# Designing a minibinder against a Trichococcus alkyl hydroperoxide reductase

The target is alkyl hydroperoxide reductase subunit C/thiol-specific antioxidant from Trichococcus.

Target sequence: MKLTEGTEIDDFLFLTKNGNCESFRSQLKRNFTAVIFLRHLGCGMSQLDMLKYRDAYKFLKEQGIEILMVIQGTEAAVAERTAKLGIPFTVIADPEQELYGHFNIPSSESMRQLVYGVSEDKLLEFDYYGIECQRFEGNELQLQATIVVDRKGQVVLSHYSENISDVPSPSELYQMLQAVPVRS

Starting minibinder: RMELYHPIMDEFRKLDPEGQKRLLKILKRIYREAEDPKIKALFAFIIISAQDYLFNPEAWKKDD

Co-folded model of the target and the binder:
Amino acid sequence: MKLTEGTEIDDFLFLTKNGNCESFRSQLKRNFTAVIFLRHLGCGMSQLDMLKYRDAYKFLKEQGIEILMVIQGTEAAVAERTAKLGIPFTVIADPEQELYGHFNIPSSESMRQLVYGVSEDKLLEFDYYGIECQRFEGNELQLQATIVVDRKGQVVLSHYSENISDVPSPSELYQMLQAVPVRS
Amino acid sequence: RMELYHPIMDEFRKLDPEGQKRLLKILKRIYREAEDPKIKALFAFIIISAQDYLFNPEAWKKDD
């Protein structure tokens, strides 16, 4: 079943760049933590989402919003890409889609469905940034999800993407979280 | 705004390799010559999707 607001997200372990094992719960230092599941390293739209969050990260941190991303790719490939793009937040490699499976993040039924209703604004940004497609072996139909939790790991926002462009922008994420009370 | 994506991708997938090469050249020309940023962006996305099909046609079989 998909994660819903008011439920508690399961903890999980992940590997840092140095191969150290850390728990997701150990990352919950700010009022909100957004766990953003992207598609894969060869996807230009996923790269666009990473770049937009990179550029907004200082602002989001100042607002108490931490970012963690999950993407299909090996640990080495993810580390190389994040270094090249200057990504300042954690990107978790999930090459076997184990986290996608665990959190019930679906795949599109077809490539036609995957691209149906693609955001016009994201197409313009995609072309503007000059992003290039790269080859990737994995689940080409994997969709995204954006799950935001509070310090206790309770889901306060759950967005399961319907197409390749359907990841909330940093400004959209910020606006949606303005309505969520912060409890200390 | 025109939904050209699906008809073009449907045609691209039906062509043999030589036809695909020709269509890709035409798509790239349209992209280069387009003045409307929305048309240009749409064709950039079509070109990348066509290249993705050539790399991983198995993912596209569910469209059949």
């Amino acid at each position: 079943m998909k994660l819903t607001e008011g439920t508690e997200i399961d903890d999980f372990l992940f590997l840092t760049k140095n191969g150290n094992c850390e728990s997701f719960r150990s990352q919950l230092k700010r009022n909100f933590t957004a766990v953003i599941f992207l598609r894969h390293l060869g996807c230009g739209m996923s790269q666009l989402d990473m770049l937009k969050y990179r550029d907004a990260y200082k602002f989001l941190k100042e607002q108490g919003i931490e970012i963690l991303m999950v993407i299909q790719g090996t640990e080495a490939a993810v580390a190389e890409r994040t270094a090249k793009l200057g990504i300042p937040f954690t990107v978790i490699a999930d090459p076997e889609q184990e986290l996608y499976g665990h959190f019930n993040i679906p795949s599109s039924e077809s490539m036609r469905q995957l691209v149906y209703g693609v955001s016009e604004d994201k197409l313009l940004e995609f072309d503007y940034y000059g992003i290039e497609c790269q080859r990737f072996e994995g689940n080409e139909l994997q969709l995204q999800a954006t799950i935001v939790v509070d310090r206790k790991g309770q889901v306060v926002l759950s967005h399961y993407s319907e197409n390749i462009s359907d990841v909330p922008s940093p400004s959209e994420l910020y606006q949606m979280l303005q309505a969520v009370p912060v409890r200390s | 705004r025109m939904e050209l994506y699906h008809p073009i991708m449907d045609e691209f997938r039906k062509l043999d390799p030589e036809g695909q090469k020709r269509l890709l050249k035409i798509l790239k020309r349209i992209y280069r010559e387009a003045e409307d940023p929305k048309i240009k962006a749409l064709f950039a996305f079509i070109i990348i999707s066509a290249q993705d099909y050539l790399f991983n046609p198995e993912a596209w079989k569910k469209d059949d």

All structures and binding effects here are computed, and none has been tested experimentally.

## The contacts along helices 1, 3 and 4

Round 1 makes the mutation Y5→D in binder helix 1, where the tyrosine rests against the target's V115. Which way would predicted binding move from the starting design?

Result: Downward, most likely. The variant has no reliable placement on the target. A short, charged aspartate is probably a poor replacement for a ring covering a nonpolar valine.

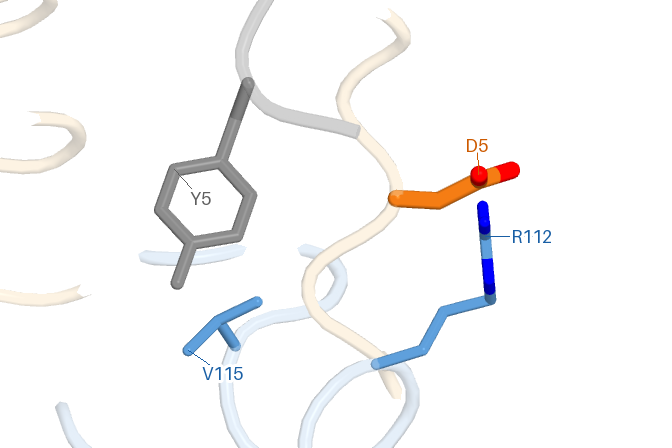
Y5→D laid onto the earlier pose near target R112 and V115, with the old side chain gray, the new one orange and target residues blue. Throughout, dashed lines are the polar contacts of just the one model drawn; a bond that most other predictions lack is treated as absent in the text.

Round 2 tries F55→K/D63→E. Binder F55 lies against target R135 and F136, while D63 meets target S110, M111 and R112, hydrogen-bonding to the backbone of the latter two. Does the pair improve predicted binding?

Result: No, it is a regression, and the modeled arrangement becomes uncertain. Lysine may be repelled by R135, or the longer glutamate may miss the backbone bonds. Either mutation could be responsible.

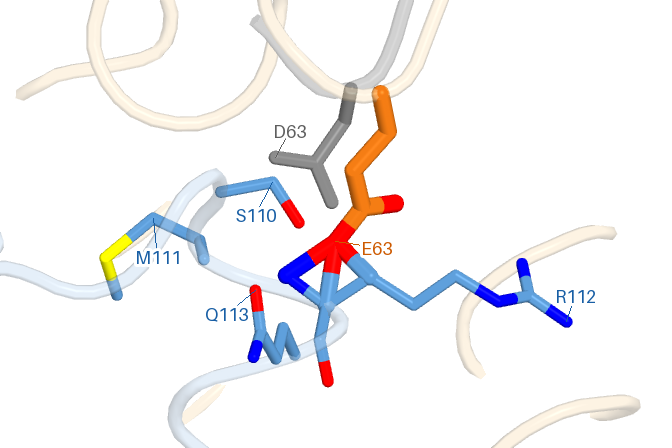
D63→E beside target S110, M111, R112 and Q113.

Round 3 combines A41→F/D63→G. The binder's A41, in helix 3, sits against target L123 and L124, and D63 makes those same backbone bonds. Is this variant worth pursuing?

Result: No, it is predicted to bind worse, with no clear docking position. Glycine has no side chain to accept hydrogen bonds and phenylalanine may crowd the leucines, but this round cannot separate the two effects.

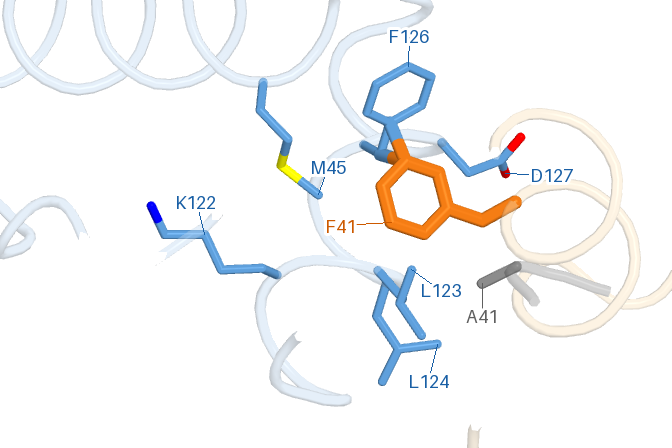
A41→F with target M45, L123, L124, F126 and D127.

Round 4 tests A41→F alone, against the same two target leucines. Is modeled binding worse or better?

Result: Worse. Again no dependable complex emerges, so this mutation is harmful even with D63 intact. The ring suits leucine chemically but is probably too large for the space.

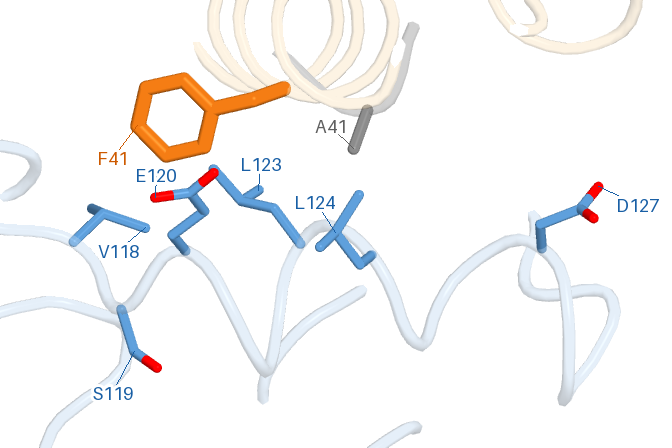
A41→F near target E120, L123, L124 and D127.

Round 5 tries A41→S, adding only a hydroxyl to the methyl group that faces L123 and L124. Where would predicted binding go?

Result: Most likely down, and the fit to the target is again unresolved. Burying a hydroxyl against leucines is probably costly. Together, serine and phenylalanine suggest that this position needs to be both small and nonpolar.

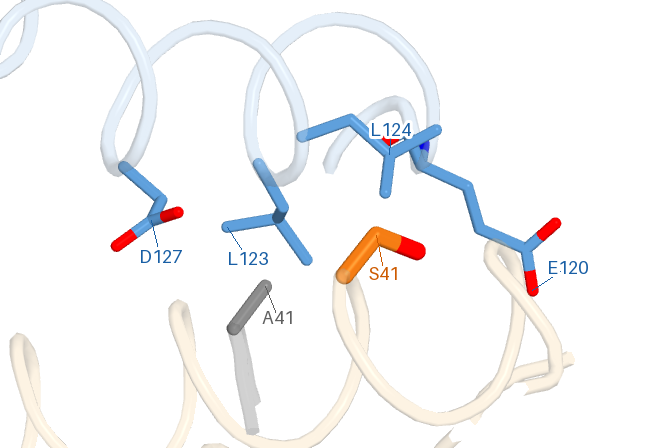
A41→S among target E120, L123, L124 and D127.

Round 6 makes A44→N, one helical turn along, where the binder's alanine only grazes target D127. Is this an improvement in computed binding?

Result: Yes, a large one, and the variant becomes the current lead. N44 settles against D127. Elsewhere, binder F45 gains contact with target F126, and the backbone of binder F55 hydrogen-bonds to target R135. A longer, polar side chain plausibly suits the aspartate and helps seat the whole helix.

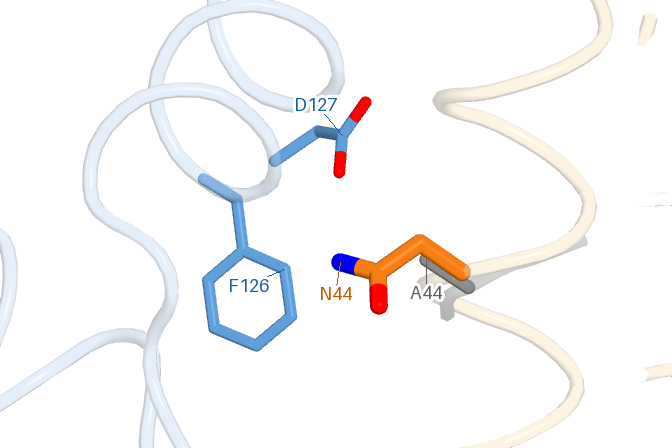
A44→N next to target F126 and D127.

Round 7 adds K62→A to the current lead. This lysine in binder helix 4 touches target S110 and L141. Is the mutation worth pursuing for binding?

Result: No, predicted binding is about the same, so K62 stays. Alanine keeps the S110 contact and gives up L141, which suggests that the long side chain contributes little.

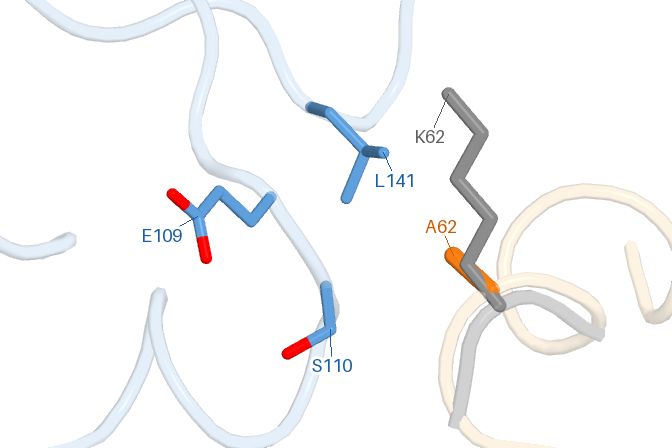
K62→A near target E109, S110 and L141.

## The middle of helix 3 and the R112 patch

Round 8 pairs F45→N/D52→E. Binder F45 nestles among the target's M45, V115, L123 and F126, while binder D52 sits near the similarly charged target E140. Is predicted binding worse or better?

Result: Far worse, with no trustworthy model of the complex. Asparagine puts a small polar group into a greasy cluster, and glutamate keeps the negative charge near E140. Losing the ring looks the likelier cause, though the pair cannot establish that.

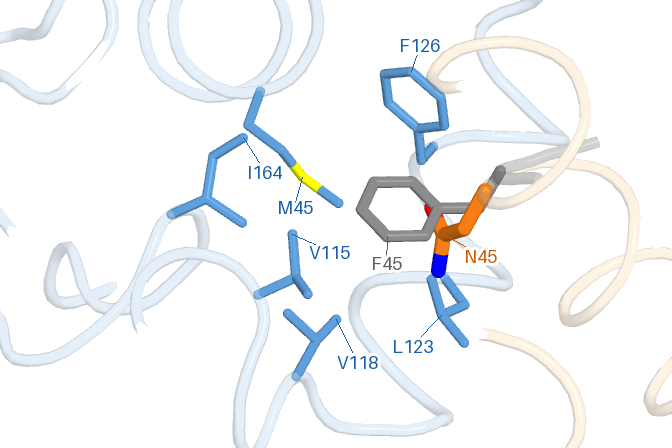
F45→N laid onto the earlier pose, among target M45, V115, V118, L123, F126 and I164.

Round 9 tries H6→F/D52→S. Binder H6 touches and hydrogen-bonds to target R112, and D52 still faces E140. If the current lead acquires both mutations, which way does predicted binding move?

Result: Upward, and this variant takes over as the current lead. F6 gives up the hydrogen bond but spreads across target R112, V115 and Y116, while S52 just brushes target C133 and E140. Binder A59 gains contact with target M111, and binder K62 leaves L141. Broader nonpolar contact and relief of charge repulsion could both help, and neither is tested alone.

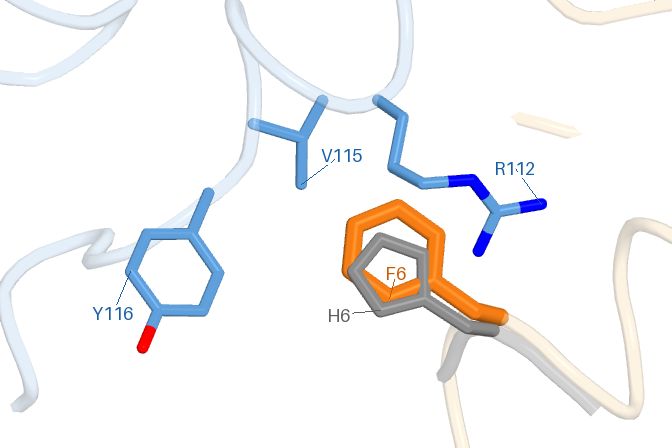
H6→F beside target R112, V115 and Y116.

Round 10 makes K40→R in binder helix 3, where the lysine has only slight contact with target D127. Does this improve modeled binding?

Result: No, it is neither better nor worse, and K40 is kept. Arginine does form a salt bridge with D127. Such pairs often gain little at an interface edge, where water competes for both charges, and that may apply here.

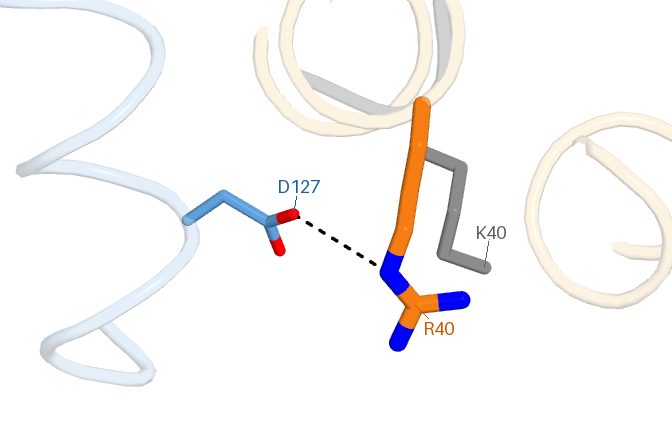
K40→R near target D127.

Round 11 tests S52→H, replacing the binder serine that skims target C133 and E140. Is this one worth pursuing?

Result: Not for binding, which is predicted to stay level, so S52 remains. H52 leans on E140 and hydrogen-bonds to it, as does binder N56. The new bonds may simply replace ones that the glutamate would make with water.

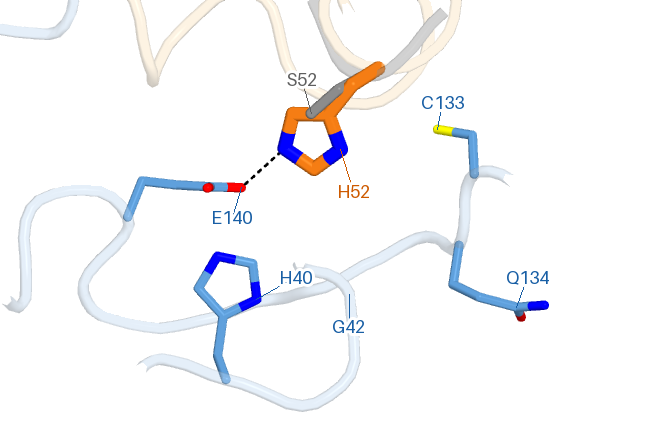
S52→H with target H40, G42, C133, Q134 and E140.

Round 12 makes F45→E. In the current lead, this binder ring touches target M45, V115, V118, L123 and F126. Is computed binding worse or better?

Result: Much worse, and the binder's position can no longer be pinned down. This time the mutation stands alone. Glutamate, like asparagine earlier, is polar and less bulky than the ring, so the likely explanation is that this cluster needs a large hydrophobic partner.

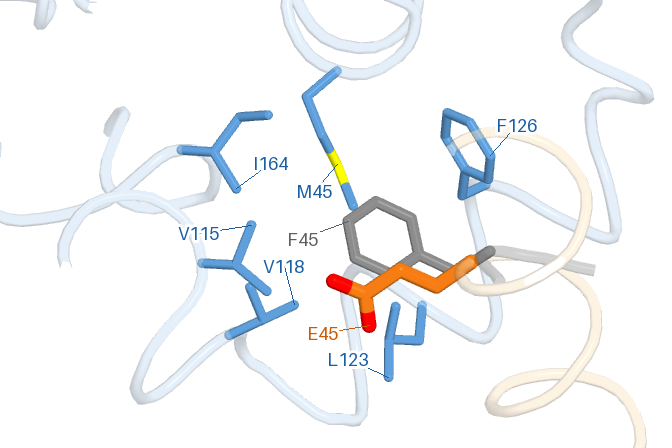
F45→E laid onto the earlier pose, surrounded by target M45, V115, V118, L123, F126 and I164.

## The C133 loop and the helix 1 face

Round 13 tries I48→Y in binder helix 3, where isoleucine contacts target F126, E132 and C133. Which direction would predicted binding take?

Result: Up, most likely, making this the current lead. Y48 keeps those partners, also touches target G44, and hydrogen-bonds to the backbone of target G42 and G44. Tyrosine probably fits because its ring preserves the packing while carrying a hydroxyl out to the glycine backbone.

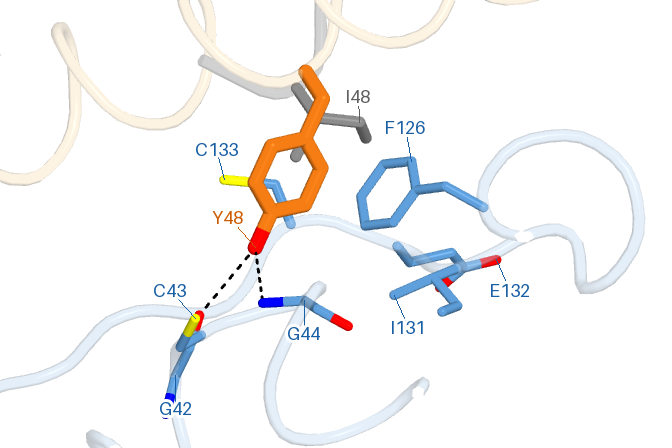
I48→Y with target G42, G44, F126, E132 and C133.

Round 14 combines F6→Y/R13→P in binder helix 1. F6 covers target R112, V115 and Y116, and R13 lies near the positive charge of R112. Does the pair improve predicted binding?

Result: No, it is a step back, and the current lead stands. Y6 retains R112 and V115 but loses Y116, while P13 has no persistent contact with the target. Proline removes a charge repulsion but tends to disrupt helices, so either it or the added hydroxyl could be responsible.

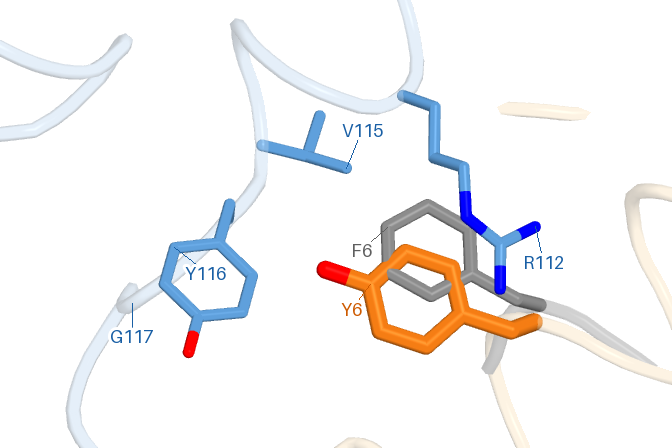
F6→Y near target R112, V115 and Y116.

Round 15 tries R1→M/F55→M. Binder R1 forms a salt bridge with target E120, and F55 now lies along target C133, Q134 and R135. Is the variant worth pursuing?

Result: Not for binding, which is expected to be about unchanged, so neither mutation is kept. M1 touches E120 without the salt bridge, and M55 meets the same partners as the ring. Unless two effects cancel, the bridge seems dispensable and position 55 accepts a flexible nonpolar side chain.

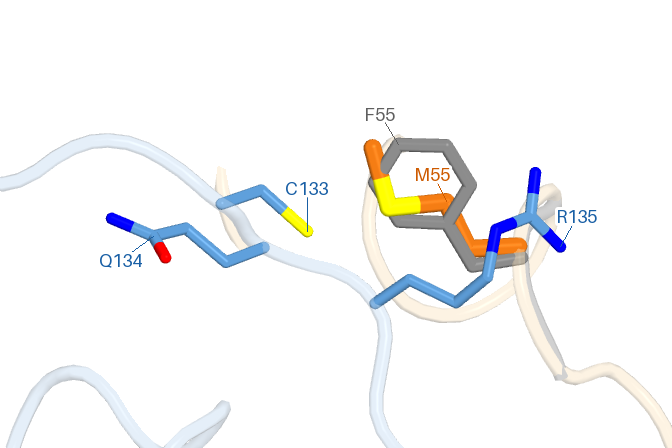
F55→M along target C133, Q134 and R135.

## The interface as a whole

The best design comes from round 13 and carries H6→F/A44→N/I48→Y/D52→S. Its modeled interface is confident, and it is predicted to bind far better than the starting design.

Final minibinder: RMELYFPIMDEFRKLDPEGQKRLLKILKRIYREAEDPKIKALFNFIIYSAQSYLFNPEAWKKDD

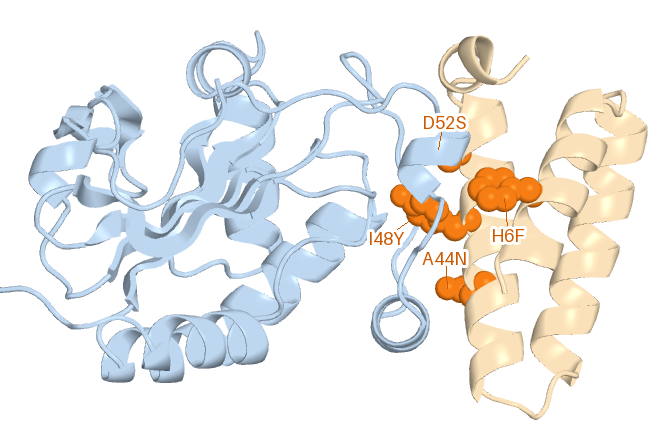
The final complex, with the target pale blue, the binder pale orange and side chains that differ from the start as orange spheres.

The predictions favor an interface built around binder helix 3. Position 45 needs a large hydrophobe, here phenylalanine, against target M45, V115, L123 and F126. Position 41 does best as alanine against target L123 and L124. Asparagine at 44, beside target D127, gives the largest predicted gain, and tyrosine at 48 adds bonds to the target's glycine backbone.

On helix 1, the models favor aromatic cover for target V115 from Y5 and F6. The support for F6 is shared with the neutral S52 near target E140, since they arrive together. Binder D63 is sensible to keep for its bonds to target M111 and R112, although it is only ever mutated in pairs.

The predictions argue against polar side chains at binder position 45, bulk or a hydroxyl at 41, and aspartate at 5. Proline within helix 1 and an acid at 52 are also suspect, on less direct evidence. Extra salt bridges or hydrogen bonds from positions 40 and 52 bring no computed gain, so the modeled core of helix 3 deserves attention first.